Mutating a minibinder against an EamA domain-containing protein

The target is an EamA domain-containing protein from Chloroflexota.

Target sequence: MDRSISMTRWRQNVQAHLGSGAIPILALTGGNLFFNIVANASFKISADSRTWREFLLWQVVGNLAGLVTVLTLTSLLRYLPLRVAFPLTTGLTVIGVQVVAARWLFHEPITPAQWMGTLFIVAGILLIGGR

Starting binder sequence: SAVDEAKEIAKDAIKFQEDSIEKLKESDDDDDDDKILLAFYLNSTKAQQAIIAAVASGGMDDDEFNSLTPEFISNTVEFLAEMFEKDS

In silico complex, binder last:
């Protein structure tokens, strides 16, 4: 049995399905998600601010994170068609912002109905991107 | 070219960031800190639009542009770190 030929074929099949840019796609998606969470959290802090300094400080943070999200999405579109990249980033952002920013960072109460609504949004986005 | 103009605007914005960081480190007055922060925010907004315009015009394949964006981000982080240090 030739294990080395089998491993080479497996790697080629994975690369053919994900393309030669699988690692950049994962990095861009992860970066896009993380900075979308940072941006949304920062803008929430800015919106709740009581001083111009706090408002502007968190606007700078949110705008920097926003720049990274624009650049990562634009770069991601070099590898993926829009019909895949948009549902992927949007679906992950809905999950990430709801779980990390709203529930964890801001301790917002999320009712079972609101969790069900989040599931329907995510399922819909995945169905659009899965086609 | 539009890419060359966007790069010049980004270079000027990076220099402005460096000056702003030095001004912030030297400042001992909250009113001056607020003015420095406002100027930094307005400069950052202009620079970000220039960077996005350069990307839209194919600047992502430009070696000089690829060095400017990380420098802009790094300077923004440095400015923010200085502001948070003053507030703590």
């Amino acid at each position: 049995m030739d294990r080395s030929i089998s491993m080479t074929r497996w790697r080629q099949n994975v690369q053919a399905h994900l393309g030669s840019g699988a690692i950049p796609i994962l990095a861009l998606t992860g970066g896009n998600l993380f900075f979308n969470i940072v941006a949304n959290a920062s803008f929430k802090i800015s919106a709740d601010s009581r001083t111009w300094r706090e408002f502007l400080l968190w606007q700078v943070v949110g705008n920097l994170a926003g720049l990274v999200t624009v650049l990562t999405l634009t770069s991601l579109l070099r590898y993926l068609p829009l019909r895949v990249a948009f549902p992927l980033t949007t679906g992950l952002t809905v999950i990430g912002v709801q779980v990390v920013a709203a529930r964890w960072l801001f301790h917002e109460p999320i009712t079972p109905a609101q969790w069900m609504g989040t599931l329907f949004i995510v399922a819909g986005i995945l169905l659009i991107g899965g086609r | 070219s539009a890419v060359d103009e966007a790069k010049e605007i980004a270079k000027d914005a990076i220099k402005f960031q460096e000056d702003s960081i030095e001004k912030l480190k030297e400042s001992d007055d909250d009113d001056d800190d607020d003015k420095i922060l406002l100027a930094f925010y307005l400069n950052s907004t202009k620079a970000q639009q220039a960077i996005i315009a350069a990307v839209a015009s194919g600047g992502m394949d430009d070696d000089e542009f690829n060095s400017l964006t990380p420098e802009f981000i790094s300077n923004t982080v440095e400015f923010l770190a200085e502001m948070f240090e003053k507030d703590s």

Every structure here, and the effect of every mutation, is inferred by computation rather than measured.

What is the predicted net effect on binding when the starting binder is given Q48E?

Result: A large net loss, so the starting design remains the incumbent, the best so far. Q48, on the binder's second helix, lies against target N63 and L67, and the variant has no reliable pose. A charge beside leucine may be costly, at least in this sequence.

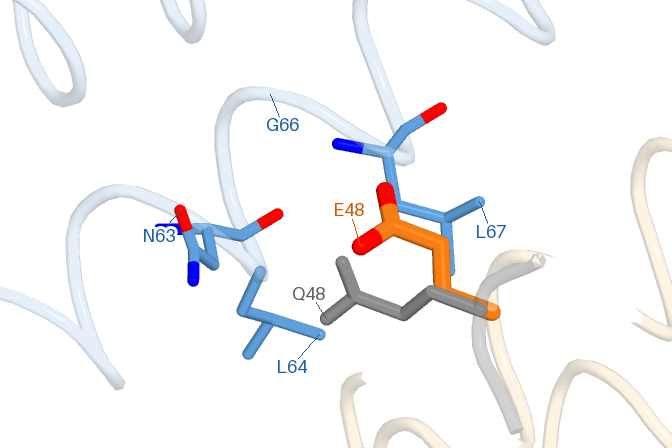
Q48E on the earlier pose near target N63 and L67, with the old side chain gray, the new one orange and target residues blue. Dashes in these pictures mark polar contacts in a single prediction; only those that persist from model to model count as bonds in the text.

Does D30M/L80N tend to improve or spoil predicted binding?

Result: It spoils it badly and is dropped. Binder D30 forms a salt bridge and a backbone hydrogen bond with target R53, while L80, on the third helix, rests on target V60 and V61. The variant gives up both a charge and a hydrophobic side chain, and finds no convincing placement. Either change could be responsible.

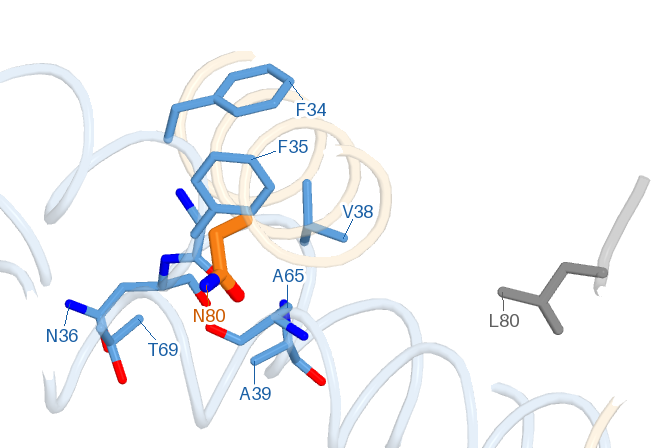
L80N overlaid on the earlier pose, with target residues including F34, F35, A65 and T69.

With Y41M/Q48N, is modelled binding tightened or loosened?

Result: Loosened a great deal, so the incumbent stands. Binder Y41 spans target L56, Q59 and V60, and Q48 reaches N63 and L67. Losing a ring and shortening an amide may leave this stretch poorly covered, but the variant's pose is too uncertain to tell.

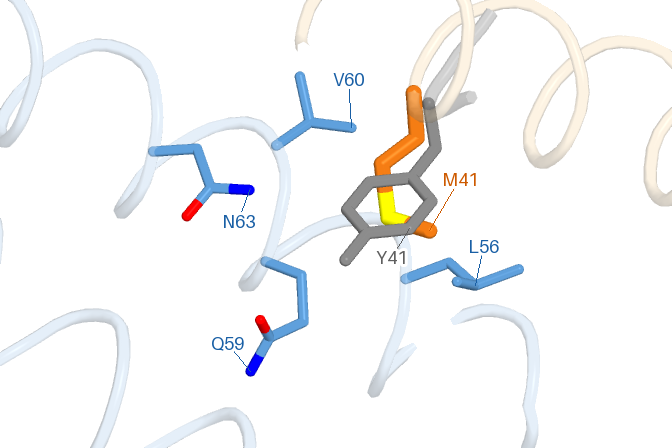
Y41M overlaid on the earlier pose beside target L56, Q59, V60 and N63.

Is the L38D/L80F variant expected to bind worse?

Result: Yes, far worse, and it is discarded. Binder L38 touches target L56, an unlikely partner for charged aspartate. Phenylalanine keeps position 80 hydrophobic but might crowd target V60 and V61. No dependable pose emerges, and the two effects cannot be separated.

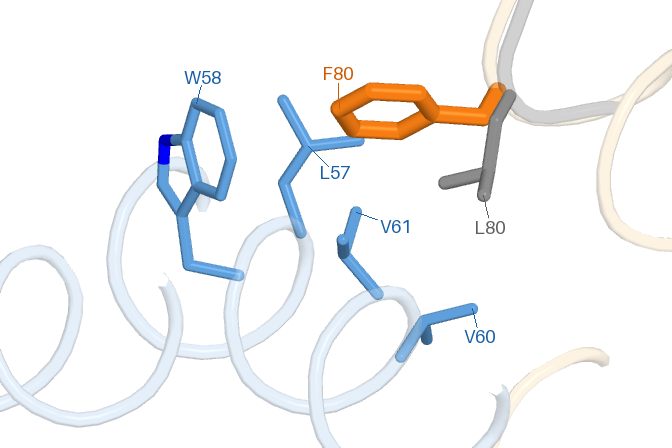
L80F overlaid on the earlier pose among target L57, W58, V60 and V61.

What does D12E/M60E do to the computed strength of the complex?

Result: It weakens it greatly, leaving no trustworthy pose, and is set aside. D12, on the binder's first helix, has no lasting target contact, whereas M60, in a loop, leans on target S75 and R78. That makes M60E the likelier cause, despite the nearby arginine, though it is not tested alone.

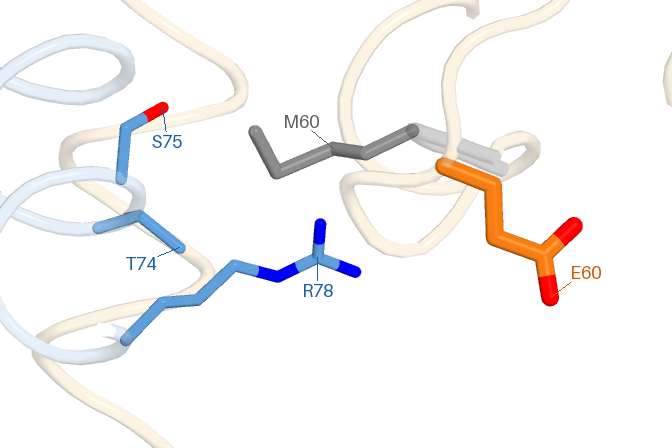
M60E overlaid on the earlier pose near target T74, S75 and R78.

How does predicted binding shift, if at all, with L37A?

Result: It shifts sharply downward, and leucine stays. From the second helix, binder L37 nestles against target R53, L56 and L57. Alanine is probably too small to fill that space, and this one mutation is enough to leave the pose unresolved.

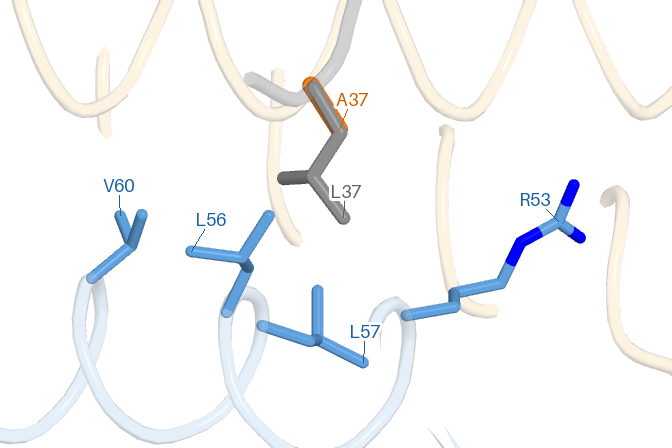
L37A overlaid on the earlier pose among target R53, L56, L57 and V60.

What net effect on binding is expected from L80N/D87E?

Result: A heavy net loss, with no reliable pose, so neither is kept. Binder D87 pairs with target R53, and glutamate preserves its charge. Suspicion falls more on polar asparagine facing target V60 and V61, especially as both variants containing L80N fare poorly, but neither isolates it.

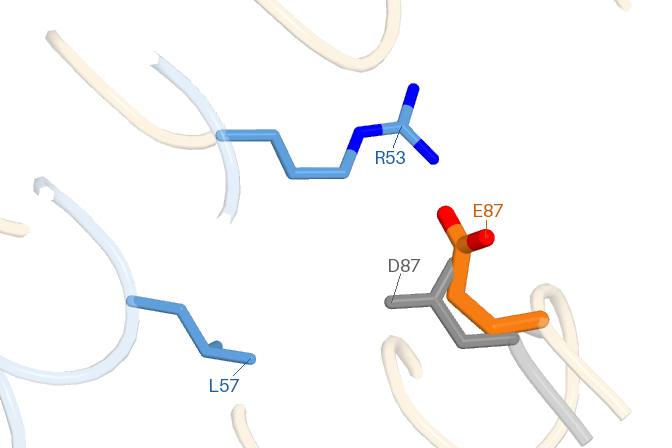
D87E overlaid on the earlier pose beside target R53 and L57.

Is I52K predicted to improve or spoil binding?

Result: It improves it, and this variant becomes the incumbent. On the second helix, lysine meets target L67 and V70 just as isoleucine does, presumably through its long hydrocarbon stem. Binder M60 gains a contact with target T74, while binder I51 and V55 lose theirs with target L71. These exchanges do not clearly explain the gain.

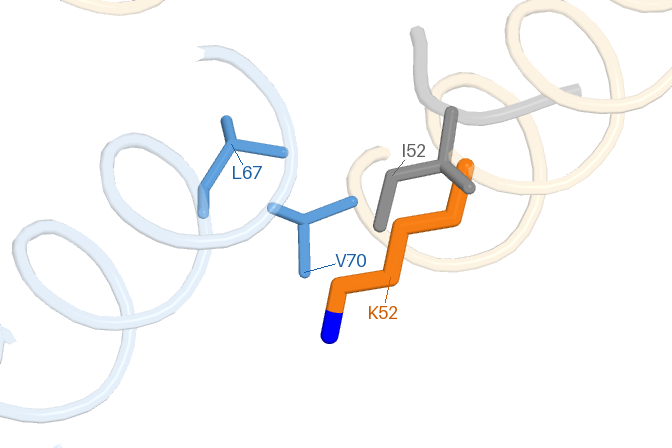
I52K beside target L67 and V70.

Does adding F72H tighten or loosen the modelled interaction?

Result: It loosens it severely and is rejected. F72, on the binder's third helix, sits against target L67, and with histidine there the binder cannot be placed with confidence. A smaller, more polar ring is plausibly a poor match for leucine.

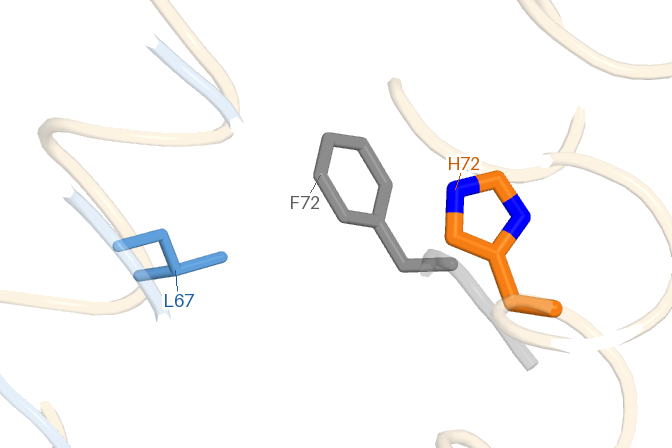
F72H overlaid on the earlier pose beside target L67.

Is the incumbent expected to bind worse with L38F/Q48E?

Result: No, better, and both mutations join I52K in the new incumbent. Binder F38 keeps leucine's contact with target L56, offering it a broader hydrophobic face. E48 still touches target N63, but loses the L67 contact and the hydrogen bond to the N63 backbone that Q48 makes in the I52K design.

Q48E alone is strongly unfavorable in the starting sequence, so context matters. F38 may compensate for it, or K52, roughly one helical turn away, may balance its charge. Neither new mutation can be credited separately.

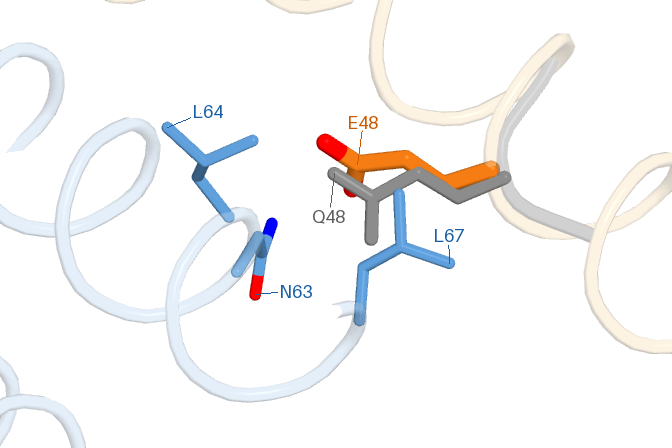
Q48E near target N63, L64 and L67.

What does L37Y/I73M do to the predicted strength of the complex?

Result: It weakens it greatly and is not retained. The binder adopts a different pose, in which Y37 keeps only target L57, losing R53 and L56. On the third helix, M73 meets target L71 where I73 meets L64. Tyrosine may be too bulky for a site where alanine seems too small, though I73M could also drive the move.

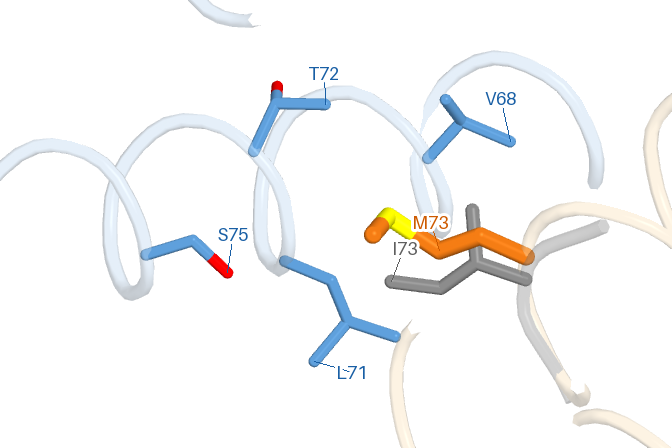
I73M, with the old binder overlaid on the new pose, near target V68, L71, T72 and S75.

Which way, if any, does computed binding move with K52V?

Result: Steeply downward, so lysine stays. Valine has no consistent target contact where lysine reaches L67 and V70, and a new contact between binder E48 and target L67 does not make up for it. Isoleucine and lysine both touch this patch, which suggests that length matters. Valine also removes a possible charge partner for E48.

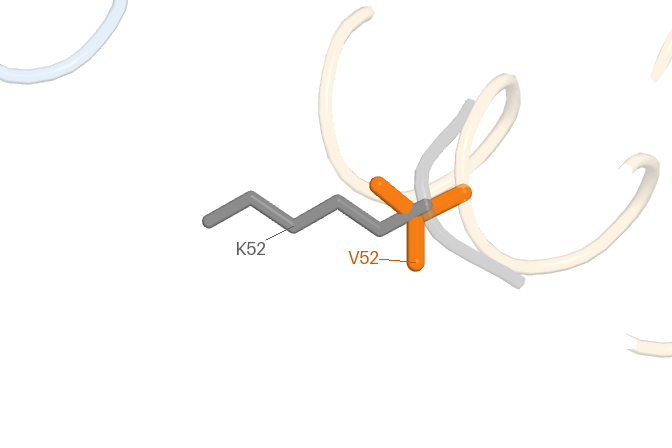
K52V, with the old binder overlaid on the new pose and no target residue near enough to draw.

What is the predicted net effect on binding of D30P?

Result: Essentially none, and the incumbent is unchanged. Proline, early in the second helix, loses the salt bridge to target R53 but retains the backbone hydrogen bond. The charge here appears dispensable, perhaps because binder D34 and D87 also pair with that arginine.

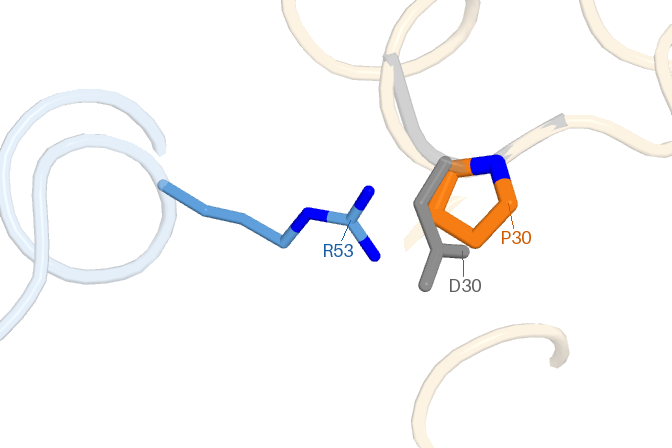
D30P beside target R53.

Does D34L tend to help or harm modelled binding?

Result: It harms it considerably and is dropped. On the second helix, leucine still touches target R53 but cannot form aspartate's salt bridge, and the pose shifts. Binder D30 loses its own bridge to R53, and L37 trades target R53 and L56 for V60. Binder F40 and Y41 pick up target L64 and N63, respectively. D34 therefore seems to hold the helix in register.

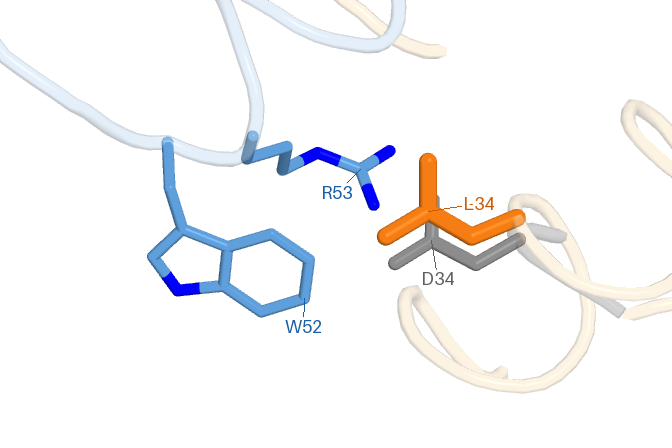
D34L, with the old binder overlaid on the new pose, near target W52 and R53.

With D33M, is binding predicted to be tighter or looser?

Result: Seemingly neither, so D33 remains. This second-helix aspartate only grazes target R53, and methionine lies more fully against it. A closer contact at the rim evidently need not bring a gain.

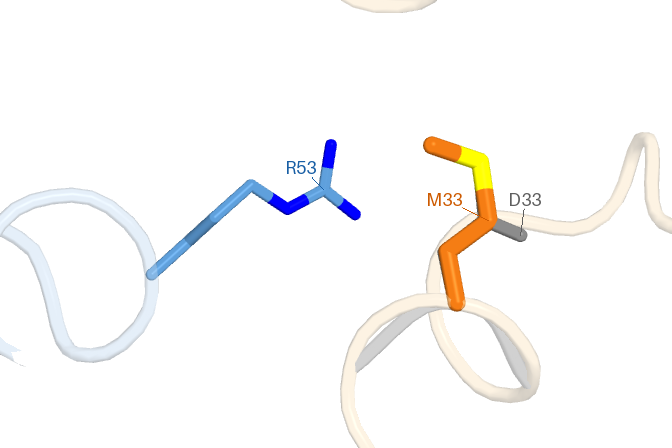
D33M beside target R53.

Is the D61E variant expected to bind worse?

Result: No, about equally, and it is not adopted. Both acids form a salt bridge with target R78. The binder's loop and the flexible arginine can probably accommodate the extra length.

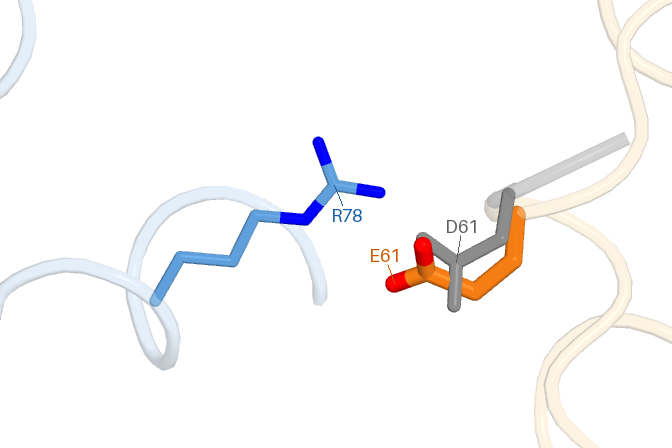
D61E beside target R78.

What does F38W/Y41Q do to the computed strength of the complex?

Result: Nothing notable, and the incumbent stands. Binder W38 keeps target L56 and adds W52. Binder Q41 retains target L56 and V60 but loses Q59, and binder F40 comes away from V60. The gains and losses may cancel, or each may be minor.

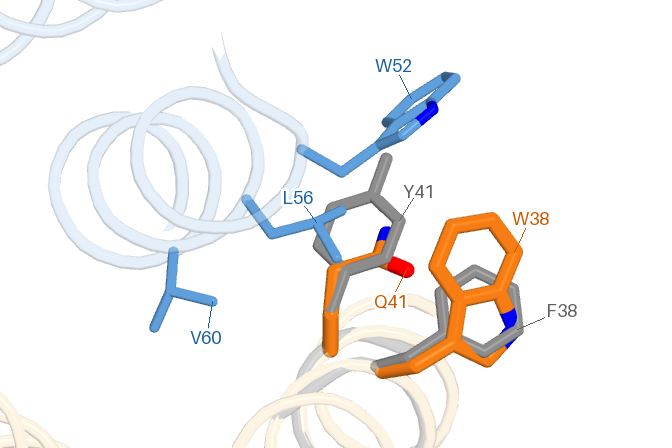
F38W/Y41Q, with the old binder overlaid on the new pose, near target W52, L56 and V60.

The best design overall is L38F/Q48E/I52K, predicted to bind far better than the start and with a confidently modelled interface.

Final binder sequence: SAVDEAKEIAKDAIKFQEDSIEKLKESDDDDDDDKILFAFYLNSTKAEQAIKAAVASGGMDDDEFNSLTPEFISNTVEFLAEMFEKDS

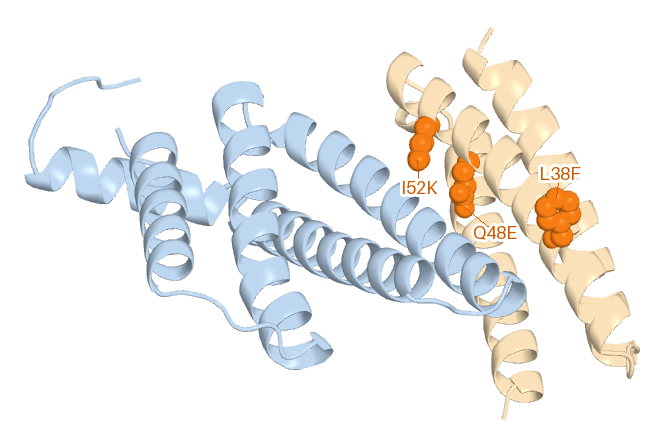
The final complex, with the target pale blue, the binder pale orange and side chains that differ from the start shown as orange spheres.

The predictions favor a binder that covers the target's hydrophobic helical face and offers acids to the arginines at either end. At target R53, keep binder D34, with D87 alongside; positions 30 and 33 are more forgiving. At target R78, either aspartate or glutamate serves at binder position 61.

Between these ends, the predictions favor leucine at binder position 37, phenylalanine at 72 against target L67, and a long side chain at 52, where lysine does best of those tried. F38 and E48 are favored as a pair in the presence of K52, and W38 with Q41 is tolerated. Binder L80 against target V60 and V61, I73 against L64 and M60 near T74 are sensible to keep, although they are only mutated in combinations. Binder F40, I51, V55, T76, M83 and F84 complete the modelled contact surface but are untested.

The changes to avoid, on these predictions, are shrinking positions 37 or 52, making 72 more polar, replacing the acid at 34 with a hydrophobic residue, and introducing E48 alone into the starting sequence.